Student: The target is RelE, an addiction module toxin from Bifidobacterium eulemuris, and the binder is a nanobody, numbered sequentially along its chain.

Target: MVEVRFTPEFSADLARLSRWRVDYAREVRDVVADFLATDGCVPDSYGPHVLNKPGGCYNGCVEFHMGDDDVLVLYWRGRGFVRMVRICSHAELSACRFGVEWPRGDSANK

Starting nanobody: QVQLQESGGGLVQPGGSLRLSCAASGTISIIDLMGWYRQAPGKERELVASITRGGKANYAESVEGRFTISRDNVKNTLYLQMNSLKPEDTAMYYCRDIFDDSWGQGTQVTVSS

This is the structural model for those sequences.
Amino acid sequence: MVEVRFTPEFSADLARLSRWRVDYAREVRDVVADFLATDGCVPDSYGPHVLNKPGGCYNGCVEFHMGDDDVLVLYWRGRGFVRMVRICSHAELSACRFGVEWPRGDSANK
Amino acid sequence: QVQLQESGGGLVQPGGSLRLSCAASGTISIIDLMGWYRQAPGKERELVASITRGGKANYAESVEGRFTISRDNVKNTLYLQMNSLKPEDTAMYYCRDIFDDSWGQGTQVTVSS
Repeated sequence: MVEVRFTPEFSADLARLSRWRVDYAREVRDVVADFLATDGCVPDSYGPHVLNKPGGCYNGCVEFHMGDDDVLVLYWRGRGFVRMVRICSHAELSACRFGVEWPRGDSANK
Repeated sequence: QVQLQESGGGLVQPGGSLRLSCAASGTISIIDLMGWYRQAPGKERELVASITRGGKANYAESVEGRFTISRDNVKNTLYLQMNSLKPEDTAMYYCRDIFDDSWGQGTQVTVSS
């Protein structure tokens, strides 16, 4: 058994994801419950890798993604636990800026 | 927000058994991961067992083989069957909806002769 811990940011991210795509939020919950809480890692089909970008936020976290859409999940692997850190888009991660609602479409007019 | 209420705690002798219940009330859509935690005096809360919506259970090493977690998704009730109880199992026991970060008030389990 691997203990799962949540940041307040992750909990807010999961809530905003659920407001946009409840199916993705359910899949995230399933991945956490069935894989992270059990094995402390996710299947290779989710494309997991360690963030290691110069100047990037959340370096050292494991990032994996949902399906074909731009939904990234970040977690930190500790000794005997995982900490869920964020759920975000690539644009948000690159900018290190995270909104209250899920970003929609490419860019806003303005 | 989901409200959780534990019951079934009490005083029991070593080697005895107890069954804890956790009733969920309020509006819930899906509870994907539920758990039983315990907190002994002067210690942090620790996860002792968890169960997924599909019924997959996980246990801490200290309770594996002695405790059984189960759930009734129709009634939204979580159970913990505790067998072969030991003095070190003495703690306040809490149920939790792990993703919603909802906690019950706790039920005391005391194992002593």

What is the site like?

Tutor: It spans the target's N-terminal strand and a helix, mixing nonpolar residues such as Met1, Phe6, Val32 and Ala33 with charged Arg26, Arg29 and Asp30. Every structure and outcome here is a computed view of the interface, not a laboratory measurement.

Student: Binder Leu33, in CDR1, rests on target Ala33. Does L33F favour complex formation?

Tutor: It is predicted to disfavour it. No reliable pose emerges, perhaps because the ring is too bulky against the helix. The starting design remains the incumbent, our best so far.

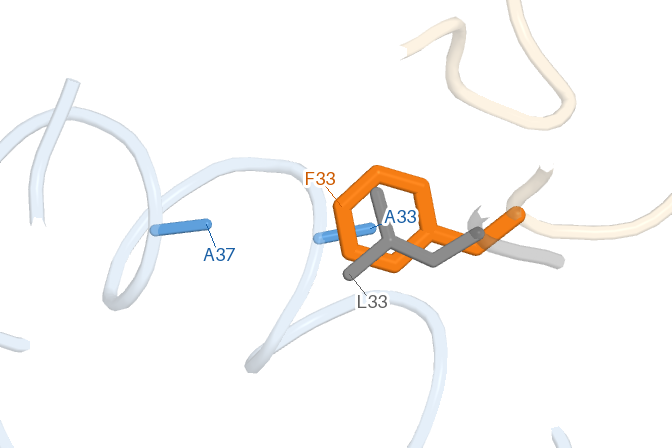
L33F beside target Ala33 and Ala37, with the old side chain gray, the new one orange and target residues blue. Here and below, any dashes link polar atoms that lie close in one sampled model; only those that persist from model to model count as bonds in the text.

Student: Binder Asn58, in CDR2, touches target Met1. What is the net effect of N58H?

Tutor: A large predicted loss in binding, with no dependable pose. A ring may fit poorly where the small amide sits.

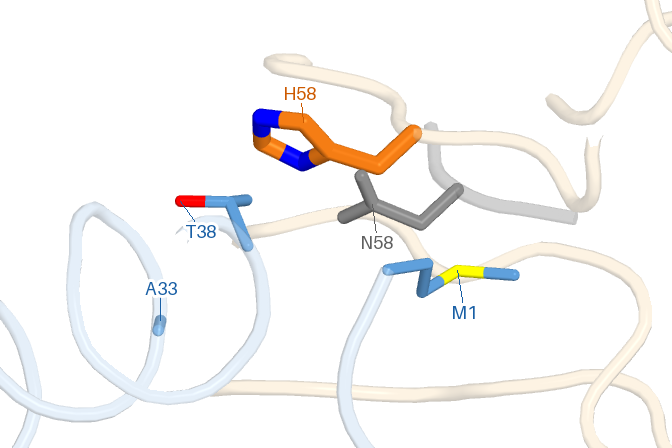
N58H with target Met1, Ala33 and Thr38.

Student: Is L33F+T52S+N58D+F99I an improvement? Binder Leu33 and Thr52 touch target Ala33, binder Asn58 touches target Met1, and CDR3's Phe99 meets target Phe6, Arg29 and Val32.

Tutor: No, it is modelled as a big step backward, its placement uncertain. L33F already hurts alone, but the four effects cannot be separated.

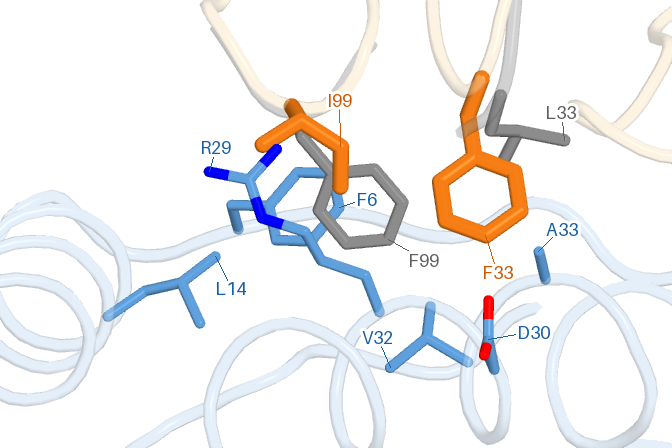
F99I and L33F laid onto the earlier pose, with target Phe6, Arg29, Val32 and Ala33.

Student: Binder Asp32, in CDR1, forms a salt bridge with target Arg29 and lies near target Asp30. Does the D32A candidate hold on as well?

Tutor: Yes, and far better in the prediction, so it becomes the incumbent. Alanine packs against target Arg29. In this setting, relieving repulsion from target Asp30 plausibly outweighs losing the bridge.

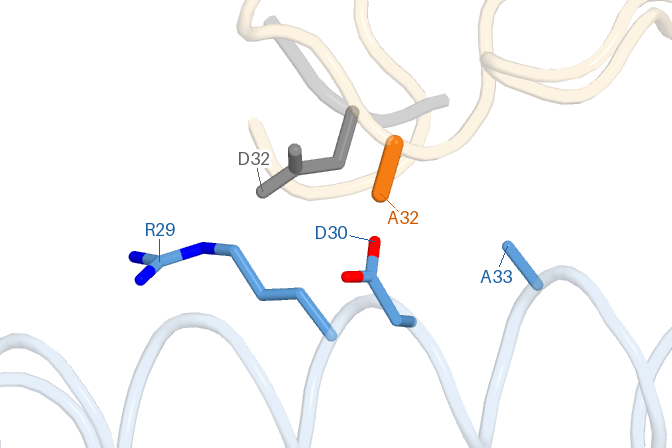
D32A with target Arg29, Asp30 and Ala33.

Student: Binder Phe99 now contacts target Phe6, Leu14, Arg29 and Val32. Is complex formation favoured by F99Q?

Tutor: The prediction strongly disfavours it and offers no trustworthy pose. A polar amide is probably a poor replacement for a ring in this largely hydrophobic patch.

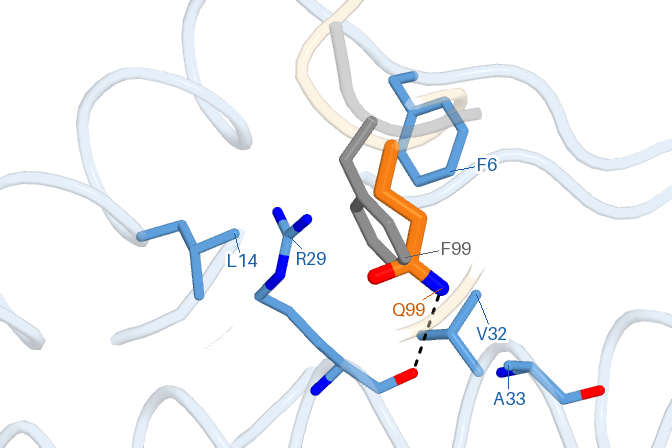
F99Q with target Phe6, Leu14, Arg29 and Val32.

Student: What is the net effect of A32Y+L33Y+N58D+Y59A? Binder Ala32 and Leu33 lie against target Arg29 and Ala33, while binder Asn58 touches target Met1 and binder Tyr59 grazes it.

Tutor: A heavy computed loss, without a settled pose. Two adjacent tyrosines might crowd the helix, though any of the substitutions could contribute.

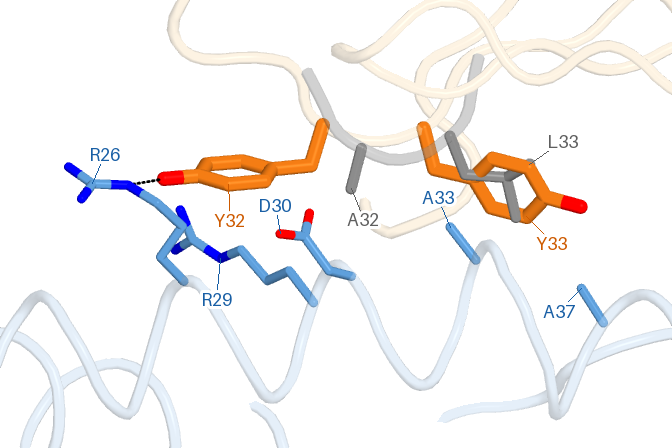
A32Y and L33Y with target Arg29, Asp30, Ala33 and Ala37.

Student: Does F99Y improve on the incumbent, where the phenylalanine sits among target Phe6, Leu14, Arg29 and Val32?

Tutor: No, it is a major predicted setback, and the pose is uncertain. Tyrosine adds only a hydroxyl, so the patch seemingly lacks either room or a hydrogen-bond partner for it.

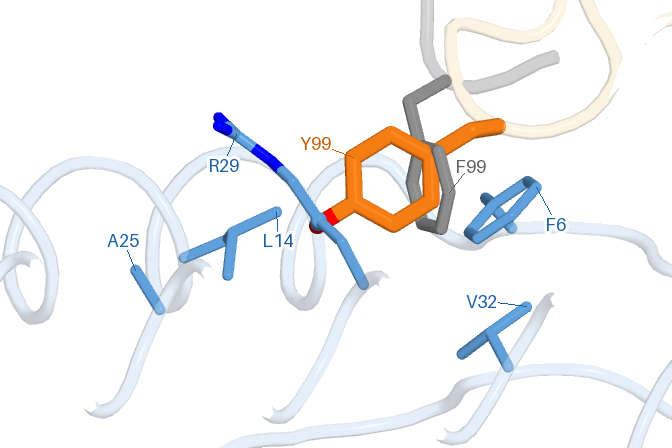
F99Y with target Phe6, Leu14, Arg29 and Val32.

Student: With Ala32 in the binder, its Leu33 still touches target Ala33. Does the L33F candidate hold on as well here?

Tutor: No, it is expected to hold far less well, again with no reliable pose. Shrinking the neighbour apparently does not make room for the ring.

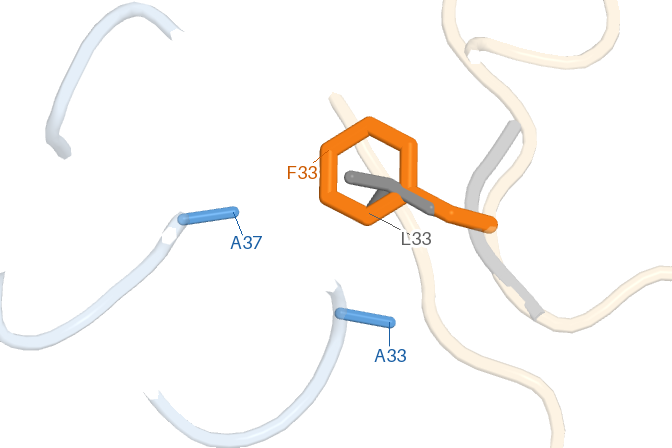
L33F with target Ala33 and Ala37.

Student: Binder Ala32, Leu33 and Lys56 touch target Arg29, Ala33 and Thr38, respectively, and CDR2's Arg53 forms a salt bridge with target Asp30. Does A32D+L33A+R53Q+K56V favour the complex?

Tutor: It is strongly disfavoured in the model, with no clear placement. Restoring an acid while removing two positive charges could worsen repulsion from target Asp30, but no single cause is isolated.

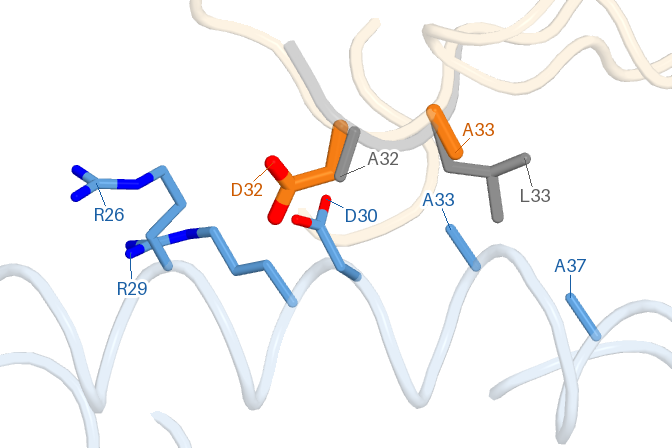
A32D and L33A laid onto the earlier pose, with target Arg29, Asp30 and Ala33.

Student: What net effect comes from L33Y alone, replacing the leucine against target Ala33?

Tutor: A large predicted loss, and no dependable pose. As with phenylalanine, a broad, rigid ring seems ill suited to this spot.

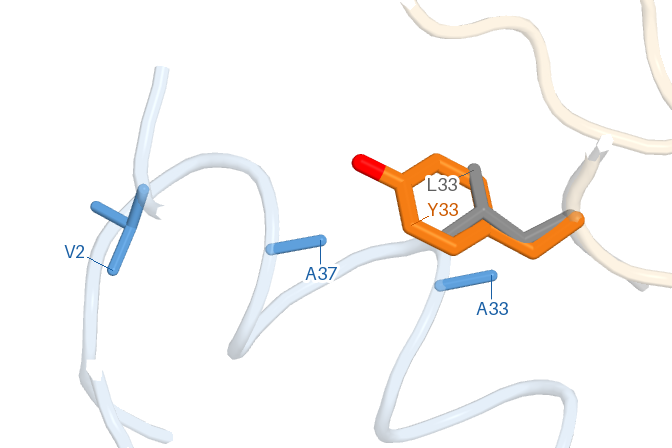
L33Y with target Val2, Ala33 and Ala37.

Student: Is T52V+K56Q+N58Y+F99Y an improvement? Binder Thr52, Lys56 and Asn58 touch target Ala33, Thr38 and Met1, and binder Phe99 occupies the patch around target Phe6.

Tutor: No, it is computed to be much worse, with its pose unresolved. F99Y is damaging by itself, so this says little about the other substitutions.

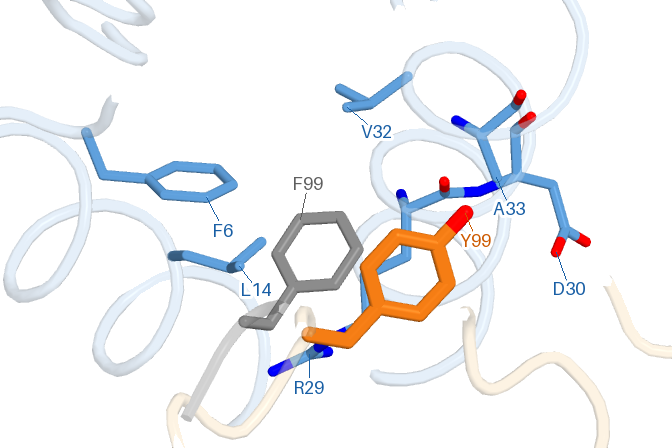
F99Y laid onto the earlier pose, with target Phe6, Leu14, Arg29 and Val32.

Student: Binder Arg53 pairs with target Asp30. Does the R53S candidate keep as good a hold?

Tutor: No, its predicted hold is far weaker, and no convincing pose appears. Serine is short and neutral, so losing the salt bridge is the likely cost.

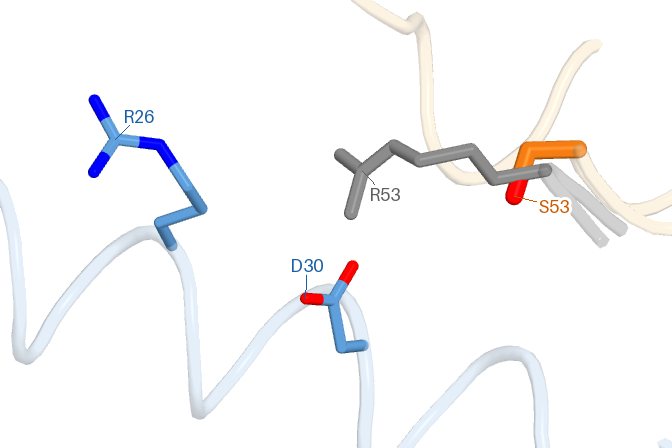
R53S with target Arg26 and Asp30.

Student: Is the complex favoured by T52H+R53Y+N58A+I98Y? The binder's original residues meet target Ala33, Asp30, Met1 and Phe6, in that order.

Tutor: It is heavily disfavoured in the prediction, with no secure placement. Removing binder Arg53 may matter again, though the other changes blur the cause.

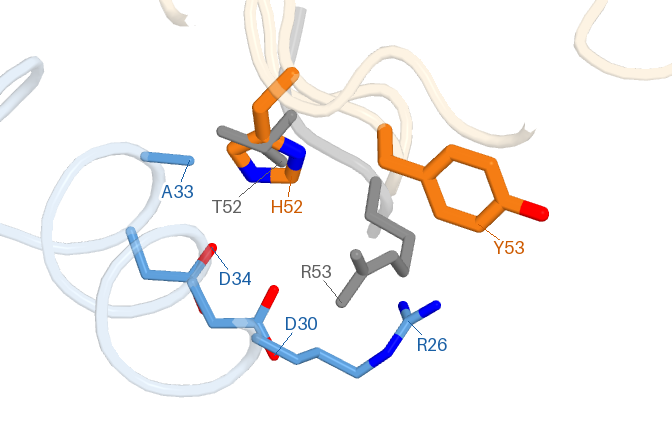
T52H and R53Y with target Arg26, Asp30, Ala33 and Asp34.

Student: Binder Thr52, in CDR2, rests against target Ala33. What is the net effect of T52H alone?

Tutor: A large modelled loss. Yet histidine keeps that contact, and both touches and hydrogen-bonds to target Asp34. Those contacts do not explain the result; perhaps its bulk prevents the loop from seating well.

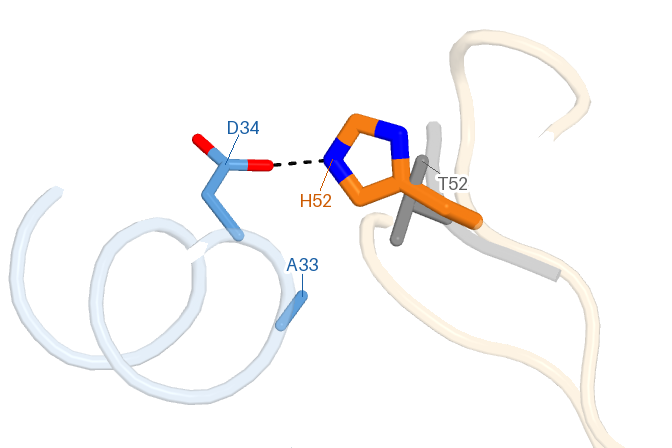
T52H with target Ala33 and Asp34.

Student: Is R53H, replacing the arginine that bridges to target Asp30, an improvement?

Tutor: No, it is predicted to fall far behind, without a reliable pose. Histidine is shorter and mostly uncharged, so this position appears to need arginine's reach and charge.

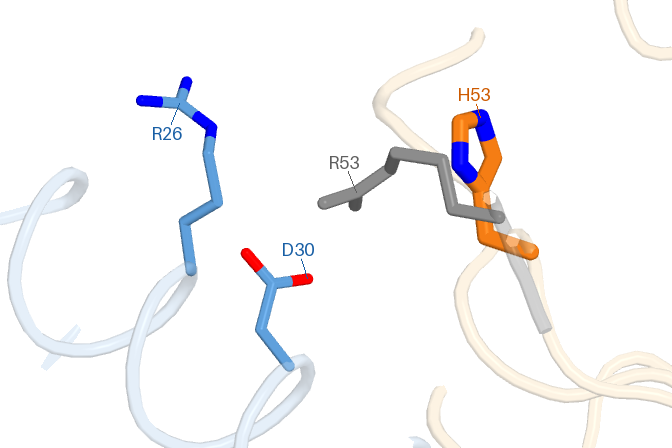
R53H with target Arg26 and Asp30.

Student: Does the binder hold on as well with L33M in place of the leucine on target Ala33?

Tutor: No, the computed hold is much poorer. Methionine touches target Ala33 and Ala37, but binder Ile98 loses contact with target Phe6. Leucine's compact, branched shape may matter more than simply being hydrophobic.

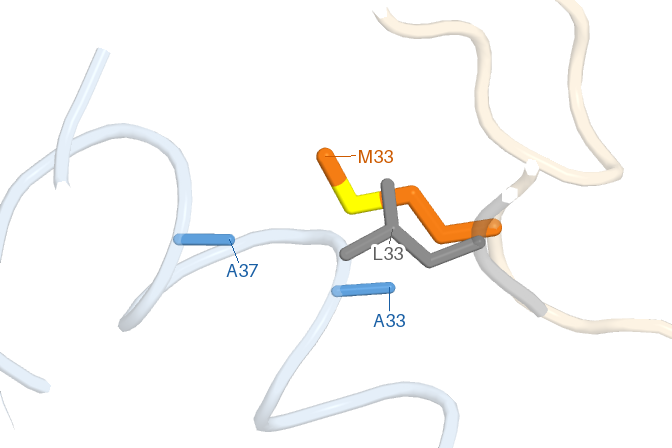
L33M with target Ala33 and Ala37.

Student: Does T52S alone, replacing the threonine against target Ala33, favour complex formation?

Tutor: It is predicted to favour it, and becomes the incumbent. Serine keeps that contact and hydrogen-bonds to target Asp34. Binder Lys56 now touches that aspartate and hydrogen-bonds to its backbone, while binder Asn58 hydrogen-bonds to target Thr38. Dropping a methyl plausibly lets CDR2 settle closer.

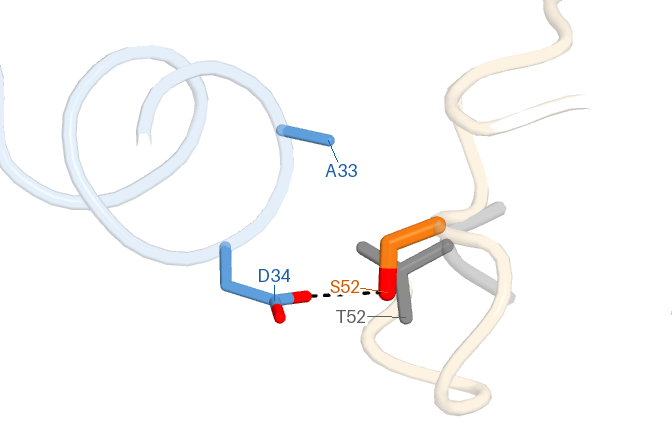
T52S with target Ala33 and Asp34.

Student: What is the net effect of A32D+G54R+Y59D+D100E? Binder Ala32 touches target Arg29, and CDR3's Asp100 forms a salt bridge with it. In CDR2, Gly54 has no steady contact and Tyr59 brushes target Met1.

Tutor: A predicted gain, so all four substitutions carry forward. Binder Asp32 bridges to target Arg26 and Arg29, though it is still near target Asp30. Binder Arg54 lies against target Asp30 and bridges to target Asp34. Binder Glu100 retains the bridge to target Arg29, and binder Asp59 only skims target Met1. Binder Lys56 loses its backbone hydrogen bond, and binder Ile98 leaves target Phe6. The new arginine may make the returning acid tolerable, but no substitution can be credited alone.

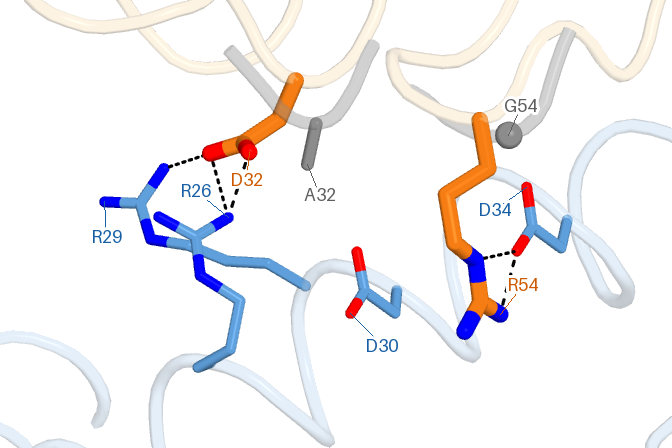
A32D and G54R with target Arg26, Arg29, Asp30 and Asp34.

Student: Binder Lys56 touches target Asp34 and Thr38. Is K56Y an improvement?

Tutor: No, it is modelled as about on par, and the incumbent stays. Tyrosine contacts target Asp34 and Phe35, while binder Ser52 adds packing against target Asp34. One set of contacts seems to replace another evenly.

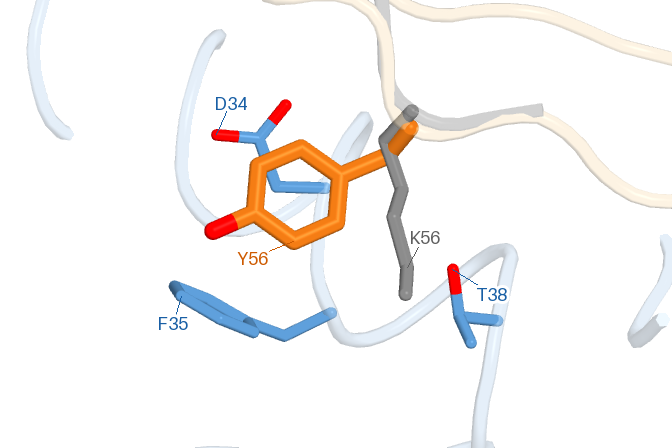
K56Y with target Asp34, Phe35 and Thr38.

Student: Which design is best overall?

Tutor: The one carrying T52S+G54R+Y59D+D100E, with binder position 32 back to aspartate. It is predicted to bind far better than the start, and its modelled interface is confident.

Its sequence: QVQLQESGGGLVQPGGSLRLSCAASGTISIIDLMGWYRQAPGKERELVASISRRGKANDAESVEGRFTISRDNVKNTLYLQMNSLKPEDTAMYYCRDIFEDSWGQGTQVTVSS

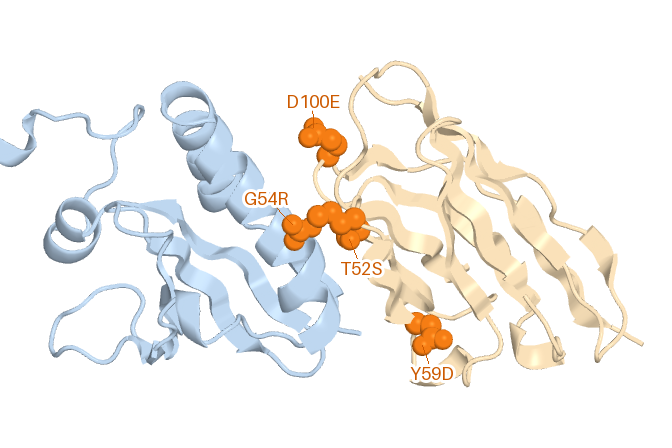
The whole final complex, with the target pale blue, the binder pale orange and side chains that differ from the start as orange spheres.

Student: So what does this target want from a binder?

Tutor: The predictions favour closely fitted hydrophobic contacts: binder Phe99 among target Phe6, Leu14, Arg29 and Val32, and binder Leu33 against target Ala33 and Ala37. Framework Leu47 also lies on target Met1 and Glu3, though it is never varied. Small polar side chains suit CDR2, with its Ser52 hydrogen-bonding to target Asp34 and its Asn58 to target Thr38.

They also favour complementary charges. Binder Arg53 pairs with target Asp30, and the best design adds binder Arg54 at target Asp34, with binder Asp32 and Glu100 facing the target's arginines. An acid at binder position 32 depends on context, since alanine does far better in the starting background. Binder position 56 accepts lysine or tyrosine.

In the binder, the predictions argue against aromatics or methionine at 33, histidine at 52 or 58, short neutral replacements for Arg53, and polar groups at 99, even a single hydroxyl.